Substitutions in an antibody Fv against a Bacillaceae ABC transporter

The starting design is an antibody Fv that finds no reliable modelled position on its target, an ABC transporter from Bacillaceae, or possibly one domain of it.

Target sequence: MKPLHEVFHNWQEKLDQDEWYFGHFFEEITTSMTSEEAFQYIPVVIQELVKLRNGFLIGEMVDFLHAVYEVANTTEIHPVLIQEKENLEGIIRKFWDEYSQQAFSEFKKSLRWK

Starting design: VH: QVQLVQSGAEVKKPGASVKVSCKASGYTFTDYLIEWVRQAPRQGLEWMGEIDPNFGYTRLNQKFKDRVTMTRDTSTSTVYMELSSLRSEDTAVYYCAREQIPVYLGYWGQGTLVTVSS VL: DIVMTQTPLSLSVTPGQPASISCRSSQSRLDDDFPIYVYWYLHKPGQPPQLLIYETSNRFSGVPDRFSGSGSGTDFTLKISRVEAEDVGVYYCMQFFNQLATFGGGTKVEIK

In silico complex, binder last:
Amino acid sequence: MKPLHEVFHNWQEKLDQDEWYFGHFFEEITTSMTSEEAFQYIPVVIQELVKLRNGFLIGEMVDFLHAVYEVANTTEIHPVLIQEKENLEGIIRKFWDEYSQQAFSEFKKSLRWK
Amino acid sequence: QVQLVQSGAEVKKPGASVKVSCKASGYTFTDYLIEWVRQAPRQGLEWMGEIDPNFGYTRLNQKFKDRVTMTRDTSTSTVYMELSSLRSEDTAVYYCAREQIPVYLGYWGQGTLVTVSS
Amino acid sequence: DIVMTQTPLSLSVTPGQPASISCRSSQSRLDDDFPIYVYWYLHKPGQPPQLLIYETSNRFSGVPDRFSGSGSGTDFTLKISRVEAEDVGVYYCMQFFNQLATFGGGTKVEIK
């Protein structure tokens, strides 16, 4: 399984060559996961997400988090989400973008997470 | 252990430029944004902008228009803030600060007094 | 875009007595998905600003427990339960939104 942070390496060039670049990269990760593995992967996604400084990339990673949660097939709020909630909301506010804002709102709705 | 050490005080004339350095130690330099904040005499704190030391990208307060340039040198773990076309109202103490992920400033440099006078 | 308004502008406190500083943001939220978080700094004469409170209510490392932050919506408060001589300085609230950091105007705390 590729390290998640590799998705960001030369991402603009890769996206210019393939408009589905992020979807292809993320699907390779999720296709190989069991539900148990997906739930255990959530902290890895959050660790990368809180480091992001770009609204588009934040949006892509939130959508990926949502996709990982769909594979996990649960509405259980992972403890790392509770720990990092303020940081996640902080980066979305600081690097404000319509995509990241909508993606995070939809993600929170899917888990009934206030 | 985290330490930000700034260059010394400067006296400048109106119209000149000043370049303040901020040398970081005690952490992985490229992992955290560096912010610049100033305080003019009898004024509040004013955010000037920030630099991502990994990529060199900056975000600047529009108030300063094209007068501010922020750069870094990863080989020396140092960021620089240059303010051009100085005016008397630019007299201030200039601080660098390292972000704590993602949004707050937990570690500050000692400050650099820039005095602009005729 | 967001203005942070602090009250009072200055505060004279007898040592050992409590102090309370208010910060109000100019922008109200349309929903709870994106609350305003406030950060409190103390700027003592001759020193760099120091972070006291992050994300509205969390004390930064090494900050005494006499400092506490609270608030939600547009209204935020920093409290000092027992003001000491070392607490003299100017207190600032701050927030980040839409790639901008904005500070409140400051509240000067003095010992009476």
């Amino acid at each position: 399984m590729k390290p998640l942070h590799e998705v960001f390496h030369n991402w603009q060039e890769k996206l210019d060559q393939d408009e589905w670049y992020f979807g292809h990269f993320f699907e390779e990760i999720t296709t190989s996961m069991t539900s148990e593995e997906a739930f255990q992967y959530i902290p890895v996604v959050i660790q990368e997400l809180v480091k992001l400084r770009n609204g588009f990339l934040i949006g892509e990673m939130v959508d990926f988090l949502h996709a990982v949660y769909e594979v996990a097939n649960t509405t259980e709020i992972h403890p790392v989400l509770i720990q990092e909630k303020e940081n996640l909301e902080g980066i979305i506010r600081k690097f404000w973008d319509e995509y990241s804002q909508q993606a995070f709102s939809e993600f929170k709705k899917s888990l009934r997470w206030k | 252990q985290v330490q930000l050490v700034q260059s010394g005080a400067e006296v400048k004339k109106p119209g000149a430029s000043v370049k303040v350095s901020c040398k970081a130690s005690g952490y992985t330099f490229t992992d955290y944004l560096i912010e610049w904040v100033r305080q003019a005499p009898r004024q509040g704190l004013e955010w000037m902008g920030e630099i991502d030391p990994n990529f060199g990208y900056t975000r600047l307060n529009q108030k300063f228009k094209d007068r501010v340039t922020m750069t870094r040198d990863t080989s020396t773990s140092t960021v620089y803030m240059e303010l051009s076309s100085l005016r008397s109202e630019d007299t201030a103490v200039y601080y660098c600060a390292r972000e704590q992920i993602p949004v707050y400033l937990g570690y500050w440099g000692q400050g650099t007094l820039v005095t602009v006078s005729s | 875009d967001i203005v942070m308004t602090q009250t009072p502008l200055s505060l004279s406190v007898t040592p050992g007595q409590p102090a309370s500083i208010s910060c109000r943001s100019s922008q109200s939220r349309l929903d709870d998905d994106f609350p305003i978080y406030v950060y409190w700094y103390l700027h003592k004469p001759g020193q760099p600003p120091q972070l006291l409170i992050y994300e509205t209510s969390n004390r930064f490392s090494g900050v005494p427990d006499r400092f506490s932050g609270s608030g939600s919506g547009t209204d935020f408060t920093l409290k000092i339960s027992r003001v000491e001589a070392e607490d003299v300085g100017v207190y600032y609230c701050m927030q980040f939104f839409n790639q901008l950091a904005t500070f409140g105007g400051g509240t000067k705390v003095e010992i009476k």

Binder residues carry H: or L: for the heavy or light chain, target residues have no prefix, and numbering runs sequentially along each chain. Every structure and outcome here is computed, with nothing measured in a laboratory.

Trial 1. L:Phe34 to Gln in CDR-L1 is paired with L:Glu55 to Arg in CDR-L2. Neither old residue has assignable contacts. Predicted binding strength seems lower than for the start, which remains the working design. The variant also lacks a settled position, so contacts offer no explanation.

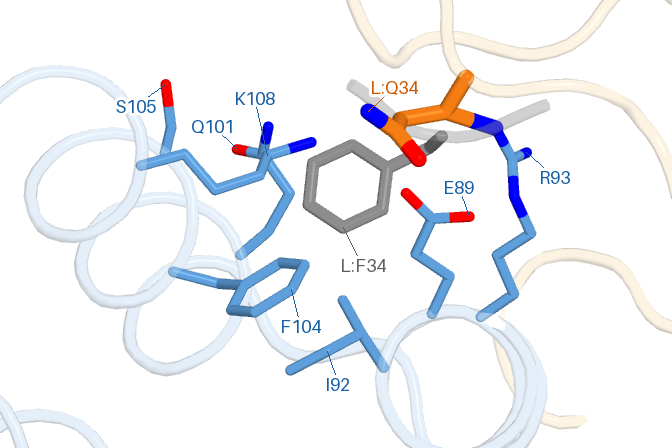
L:Phe34 to Gln, with the old side chain gray, the new one orange, and target residues including Ile92, Arg93 and Phe104 blue. These views use one predicted model apiece and draw its polar contacts as dashes; a bond that most other predictions lack is treated as absent in the text.

Trial 2. H:Arg59 to Tyr in CDR-H2 accompanies L:Tyr37 to Val in CDR-L1, again with no known prior contacts. Think of the pair as a large upgrade to predicted binding, and both are kept. The Fv now docks with L:Val37 against Arg93, while H:Tyr59 makes no lasting contact. The smaller valine may let the loop approach the target helix, though neither substitution is tested alone.

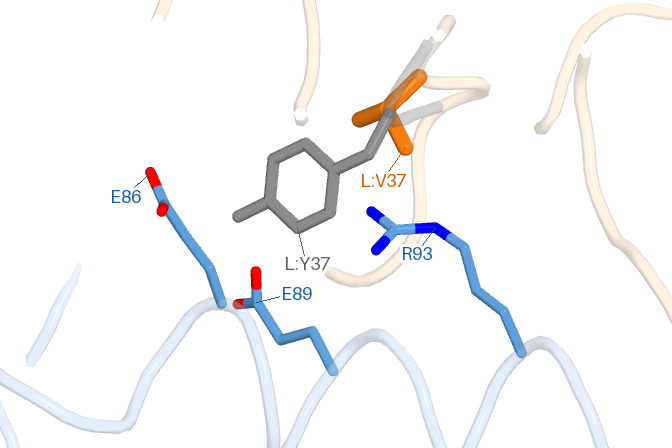
L:Tyr37 to Val, with target Glu86, Glu89 and Arg93.

Trial 3. L:Pro35, whose backbone hydrogen-bonds to Arg93, changes to Ala. L:Gln99 in CDR-L3, which pairs backbones with Lys94 and rests on Phe95, changes to Arg. If both substitutions are made, the binder is expected to bind about equally well, and neither is kept. The contacts persist, probably because backbone bonds tolerate different side chains. An added hydrogen bond from L:Arg99 to the Arg53 backbone brings no evident benefit.

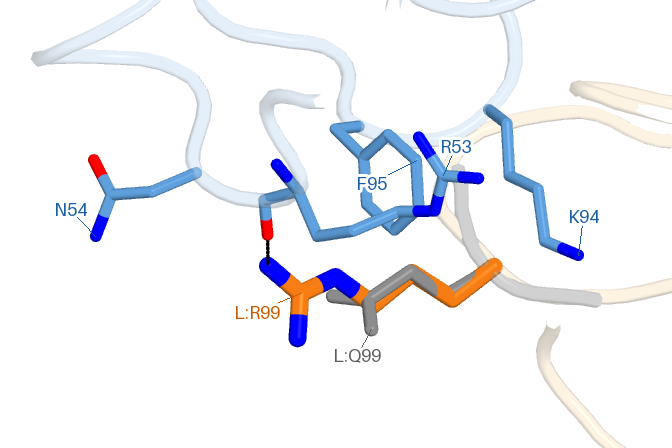
L:Gln99 to Arg, with target Arg53, Lys94 and Phe95.

Trial 4. H:Glu50 to Gln alters a CDR-H2 residue salt-bridged to Lys94, and L:Pro35 to Leu alters the backbone partner of Arg93. The variant shows a predicted affinity loss and is set aside. L:Leu35 keeps the backbone bond, but H:Gln50 offers Lys94 only a hydrogen bond, and H:Pro102 leaves Ile91. Removing a negative charge beside the lysine is a plausible cause.

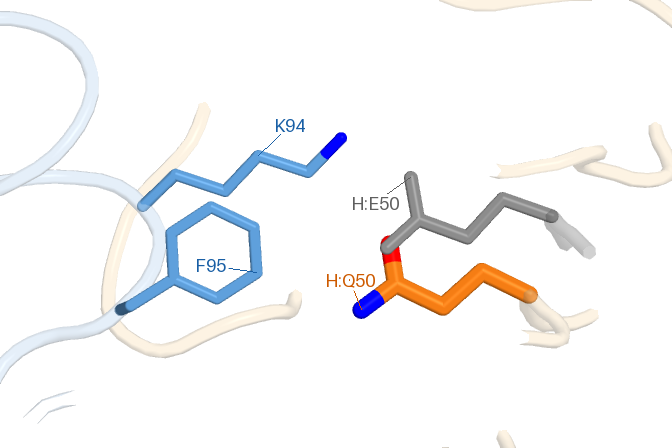
H:Glu50 to Gln, with target Lys94 and Phe95.

Trial 5. H:Glu35 to Arg in CDR-H1 and L:Glu55 to Gln replace salt-bridge partners of Lys94 and Arg93 respectively, with L:Glu55 also touching Glu86. L:Pro35 to Ser and L:Gln99 to Asp change backbone partners of Arg93 and Lys94. Once these are in the sequence, predicted affinity is far lower, and the working design stands. No dependable docking remains. An arginine facing the positive Lys94 is a likely contributor.

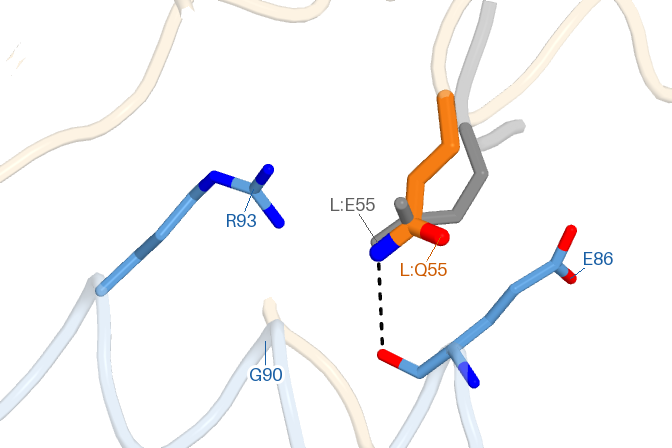
L:Glu55 to Gln, with target Glu86, Gly90 and Arg93.

Trial 6. L:Phe34, lying across Glu89, Ile92, Arg93, Trp96, Gln101 and Phe104, changes to Leu. L:Phe97 in CDR-L3, against Trp96, changes to Tyr. For this binder, the pair is predicted to be roughly binding-neutral and is not adopted. L:Leu34 reaches only Glu89 and Ile92, while L:Tyr97 touches Arg93 as well as Trp96, so the changes may offset each other.

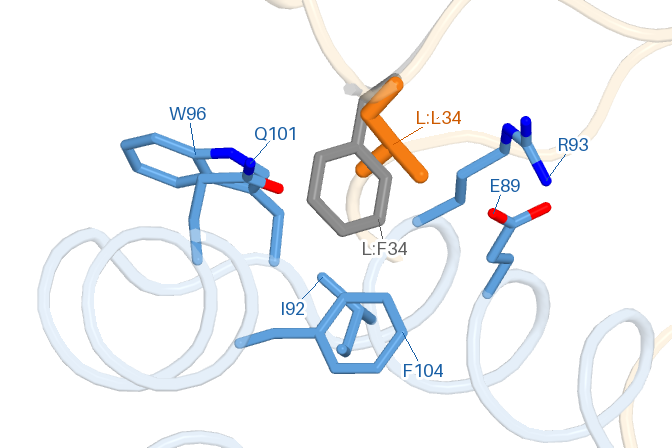
L:Phe34 to Leu, with target Glu89, Ile92, Trp96 and Phe104.

Trial 7. L:Asp33, hydrogen-bonded to Ser105, changes to Glu. L:Asn98, which pairs backbones with Arg93 and Lys94 and leans on Trp96, changes to Tyr. Modelled binding strength seems lower than for the working design, which is retained. L:Glu33 keeps Ser105 and adds a salt bridge to Lys108, but L:Tyr98 holds only Trp96. The bridge from H:Glu99 to Lys94 also goes. These losses probably outweigh the new charge pair.

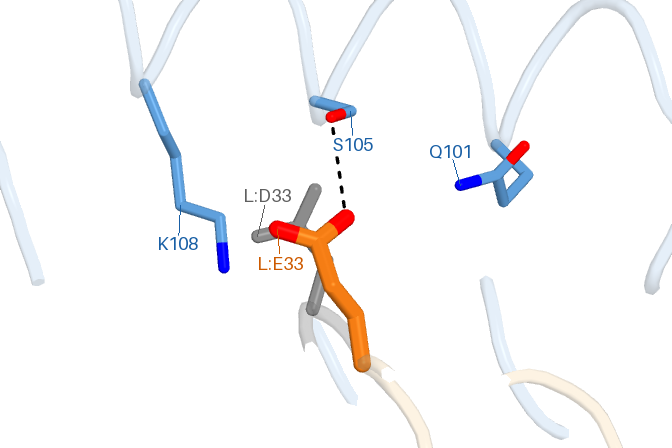
L:Asp33 to Glu, with target Gln101, Ser105 and Lys108.

Trial 8. The substitutions are H:Tyr59 back to Arg, H:Ile101 to Leu, L:Phe34 to Ile and L:Asn58 to Arg. Beforehand, H:Tyr59 has no stable partner, H:Ile101 in CDR-H3 grazes Val50 and Asn87, L:Phe34 covers the patch around Ile92, and L:Asn58 in CDR-L2 hydrogen-bonds to Glu86. Think of this set as a large upgrade to computed binding, and it becomes the working design. H:Arg59 lies against Phe95, and H:Leu101 settles onto Val50, Asn87 and Ile91. L:Ile34 contacts Ile92, Arg93, Trp96 and Phe104, while L:Arg58 forms a salt bridge with Glu86. Better nonpolar fit may explain the gain, but the credit cannot be divided.

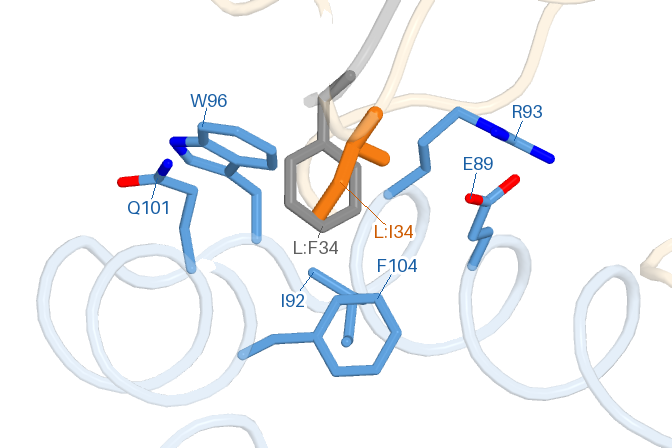
L:Phe34 to Ile, with target Ile92, Arg93, Trp96 and Phe104.

Trial 9. H:Glu35 to Arg and L:Phe96 to Tyr change a salt-bridge partner and a packing partner of Lys94. H:Arg59, on Phe95, changes to Ser, and L:Pro35, bonded to Arg93, to Arg. If these substitutions are made, the binder is predicted to bind far worse, so none is kept. The Fv loses its defined placement. H:Arg35 is shared with trial 5, again suggesting repulsion from Lys94.

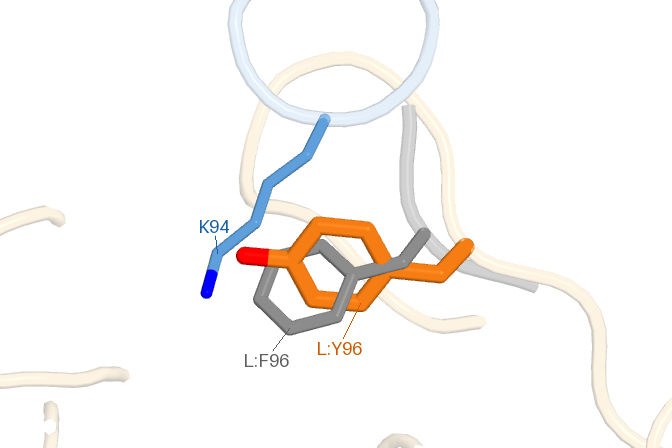
L:Phe96 to Tyr, with target Lys94.

Trial 10. H:Asp52 to Leu and H:Tyr57 to Glu alter CDR-H2 residues without consistent contacts. L:Ile34, on the Ile92 patch, changes to Leu, and L:Arg58, bridged to Glu86, returns to Asn. The variant gives a predicted affinity loss and is dropped. H:Leu52 only brushes Arg53, H:Glu57 finds no partner, and L:Asn58 hydrogen-bonds to Glu86. L:Leu34 misses Trp96 and Phe104, as it does in the neutral trial 6. Shifts elsewhere may therefore matter too: H:Glu99 trades Lys94 for Arg53, and H:Leu101 trades Val50 and Asn87 for Gly90.

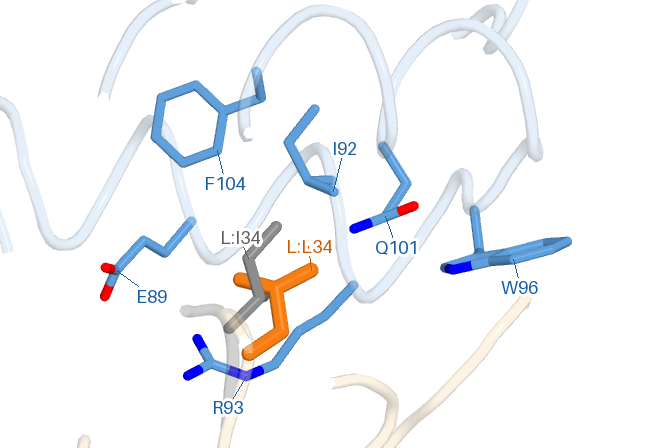
L:Ile34 to Leu, with target Glu89, Ile92, Arg93, Trp96 and Phe104.

Trial 11. L:Asp31 in CDR-L1, which touches and hydrogen-bonds to Gln101, changes to Leu. L:Arg58, bridged to Glu86, changes to Asn. Once both are in the sequence, predicted affinity is higher, and they enter the working design. L:Leu31 has no persistent target contact, and L:Asn58 makes a hydrogen bond in place of the salt bridge. The contacts do not explain this gain.

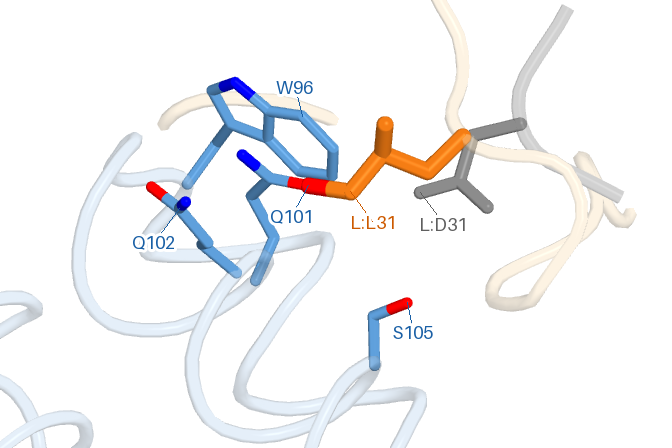
L:Asp31 to Leu, with target Trp96, Gln101, Gln102 and Ser105.

Trial 12. H:Leu33 in CDR-H1, skimming Arg53 and Lys94, changes to Phe, and L:Asp33, bonded to Ser105 and Lys108, to Tyr. H:Pro102 to Gly and L:Asn58 to Tyr alter neighbours of Glu86. For this binder, the set greatly hinders predicted binding and is discarded. H:Phe33 meets Arg53 and Phe95, L:Tyr33 spreads over Gln101, Phe104, Ser105 and Lys108, and L:Tyr58 holds Glu86. However, H:Gly102 merely grazes Asn87, and H:Glu99 loses Lys94. Flexible glycine may loosen CDR-H3 at a cost the added aromatic contacts cannot repay.

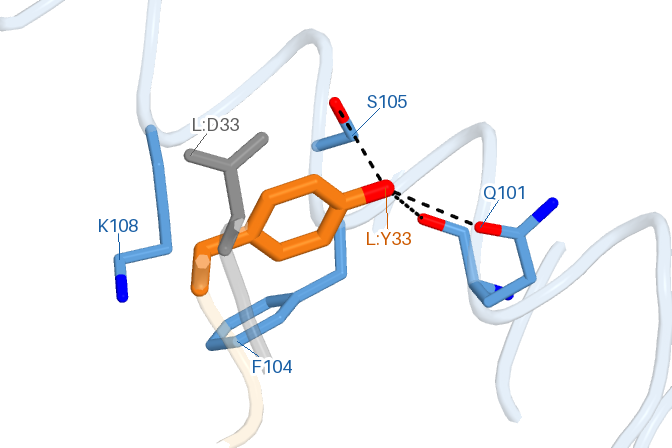
L:Asp33 to Tyr, with target Gln101, Phe104, Ser105 and Lys108.

Trial 13. H:Leu33, close to Arg53 and Lys94, changes to Lys, and H:Pro102, against Glu86, to Asn. Computed binding strength seems far lower than for the working design, which stays. The variant has no trustworthy docking. A positive charge near basic target residues could be responsible, as could losing proline's restraint on the loop.

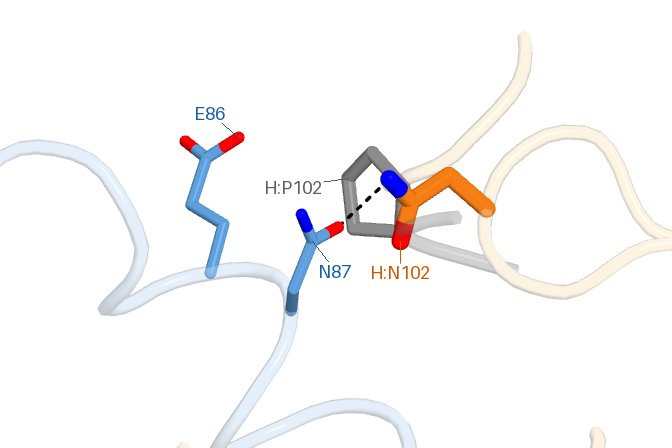
H:Pro102 to Asn, with target Glu86 and Asn87.

Trial 14. H:Glu99 to Asp shortens the CDR-H3 acid bridged to Lys94. H:Leu105 to Ile, L:Leu30 to Ile and L:Leu31 to Asp alter residues with no regular target partners. Think of these as a large downgrade to predicted binding, and none is retained. H:Asp99 keeps the bridge and the others remain unengaged, but H:Leu101 leaves Asn87 and H:Val103 leaves Gly90 and Lys94. The shorter acid may pull the loop out of position, although undoing L:Leu31 could also contribute.

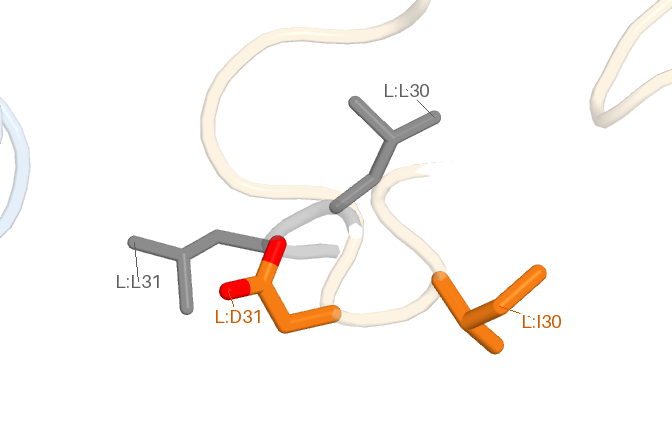
L:Leu31 to Asp and L:Leu30 to Ile, with the old binder overlaid on the new pose and no target residue near enough to draw.

Trial 15. H:Glu99 to Asp, at the Lys94 bridge, now comes with L:Asn98 to Asp, at the contact with Arg93, Lys94 and Trp96. If both are made, the binder is expected to bind far worse, so the working design is unchanged. H:Asp99 again keeps its bridge while the same CDR-H3 contacts disappear, supporting the inference that length matters. L:Asp98 also loses its hold on the target, so either substitution may be costly.

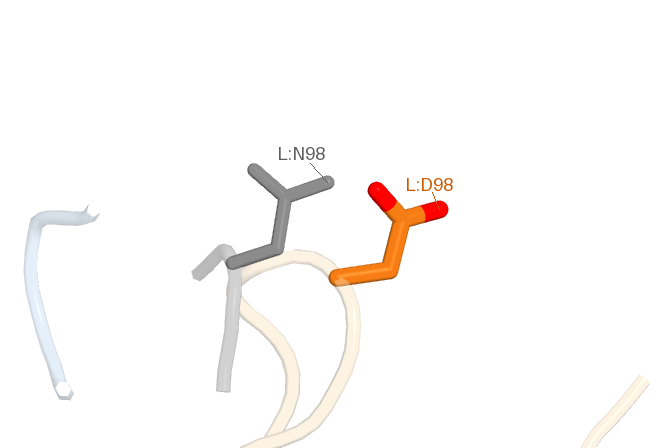
L:Asn98 to Asp, with the old binder overlaid on the new pose and no target residue near enough to draw.

The best design overall is that of trial 11, with a confidently modelled interface and far better predicted binding than the start. It carries H:Ile101 to Leu, L:Asp31 to Leu, L:Phe34 to Ile and L:Tyr37 to Val.

Final design: VH: QVQLVQSGAEVKKPGASVKVSCKASGYTFTDYLIEWVRQAPRQGLEWMGEIDPNFGYTRLNQKFKDRVTMTRDTSTSTVYMELSSLRSEDTAVYYCAREQLPVYLGYWGQGTLVTVSS VL: DIVMTQTPLSLSVTPGQPASISCRSSQSRLLDDIPIVVYWYLHKPGQPPQLLIYETSNRFSGVPDRFSGSGSGTDFTLKISRVEAEDVGVYYCMQFFNQLATFGGGTKVEIK

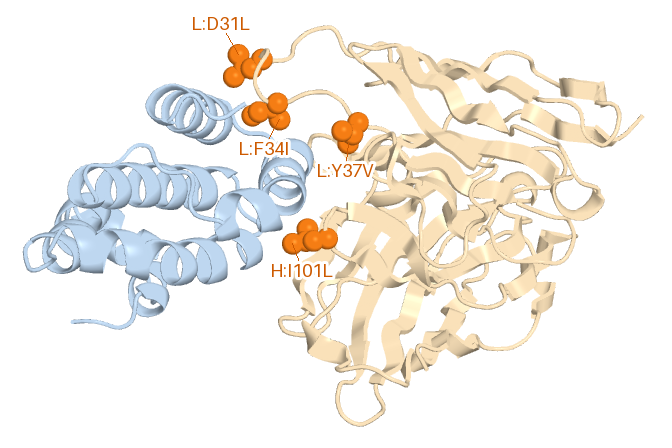
The final complex, with the target pale blue, the binder pale orange and side chains differing from the start as orange spheres.

The predictions favor a binder built around the target's Arg93 and Lys94. H:Glu35, H:Glu50 and H:Glu99 surround the lysine with negative charge, L:Glu55 pairs with the arginine, and L:Pro35, L:Asn98 and L:Gln99 supply backbone hydrogen bonds. Around this centre, the favored combination has small L:Val37 against Arg93, branched L:Ile34 on Ile92 and Phe104, and nonpolar H:Leu101 on Val50 and Ile91, followed by rigid H:Pro102.

Although the substitutions are tested only in groups, the predictions argue against placing positive charge near Lys94, neutralizing the bridging glutamates, shortening H:Glu99, or replacing H:Pro102 or L:Asn98. They favor preserving this centre over adding contacts at its edge.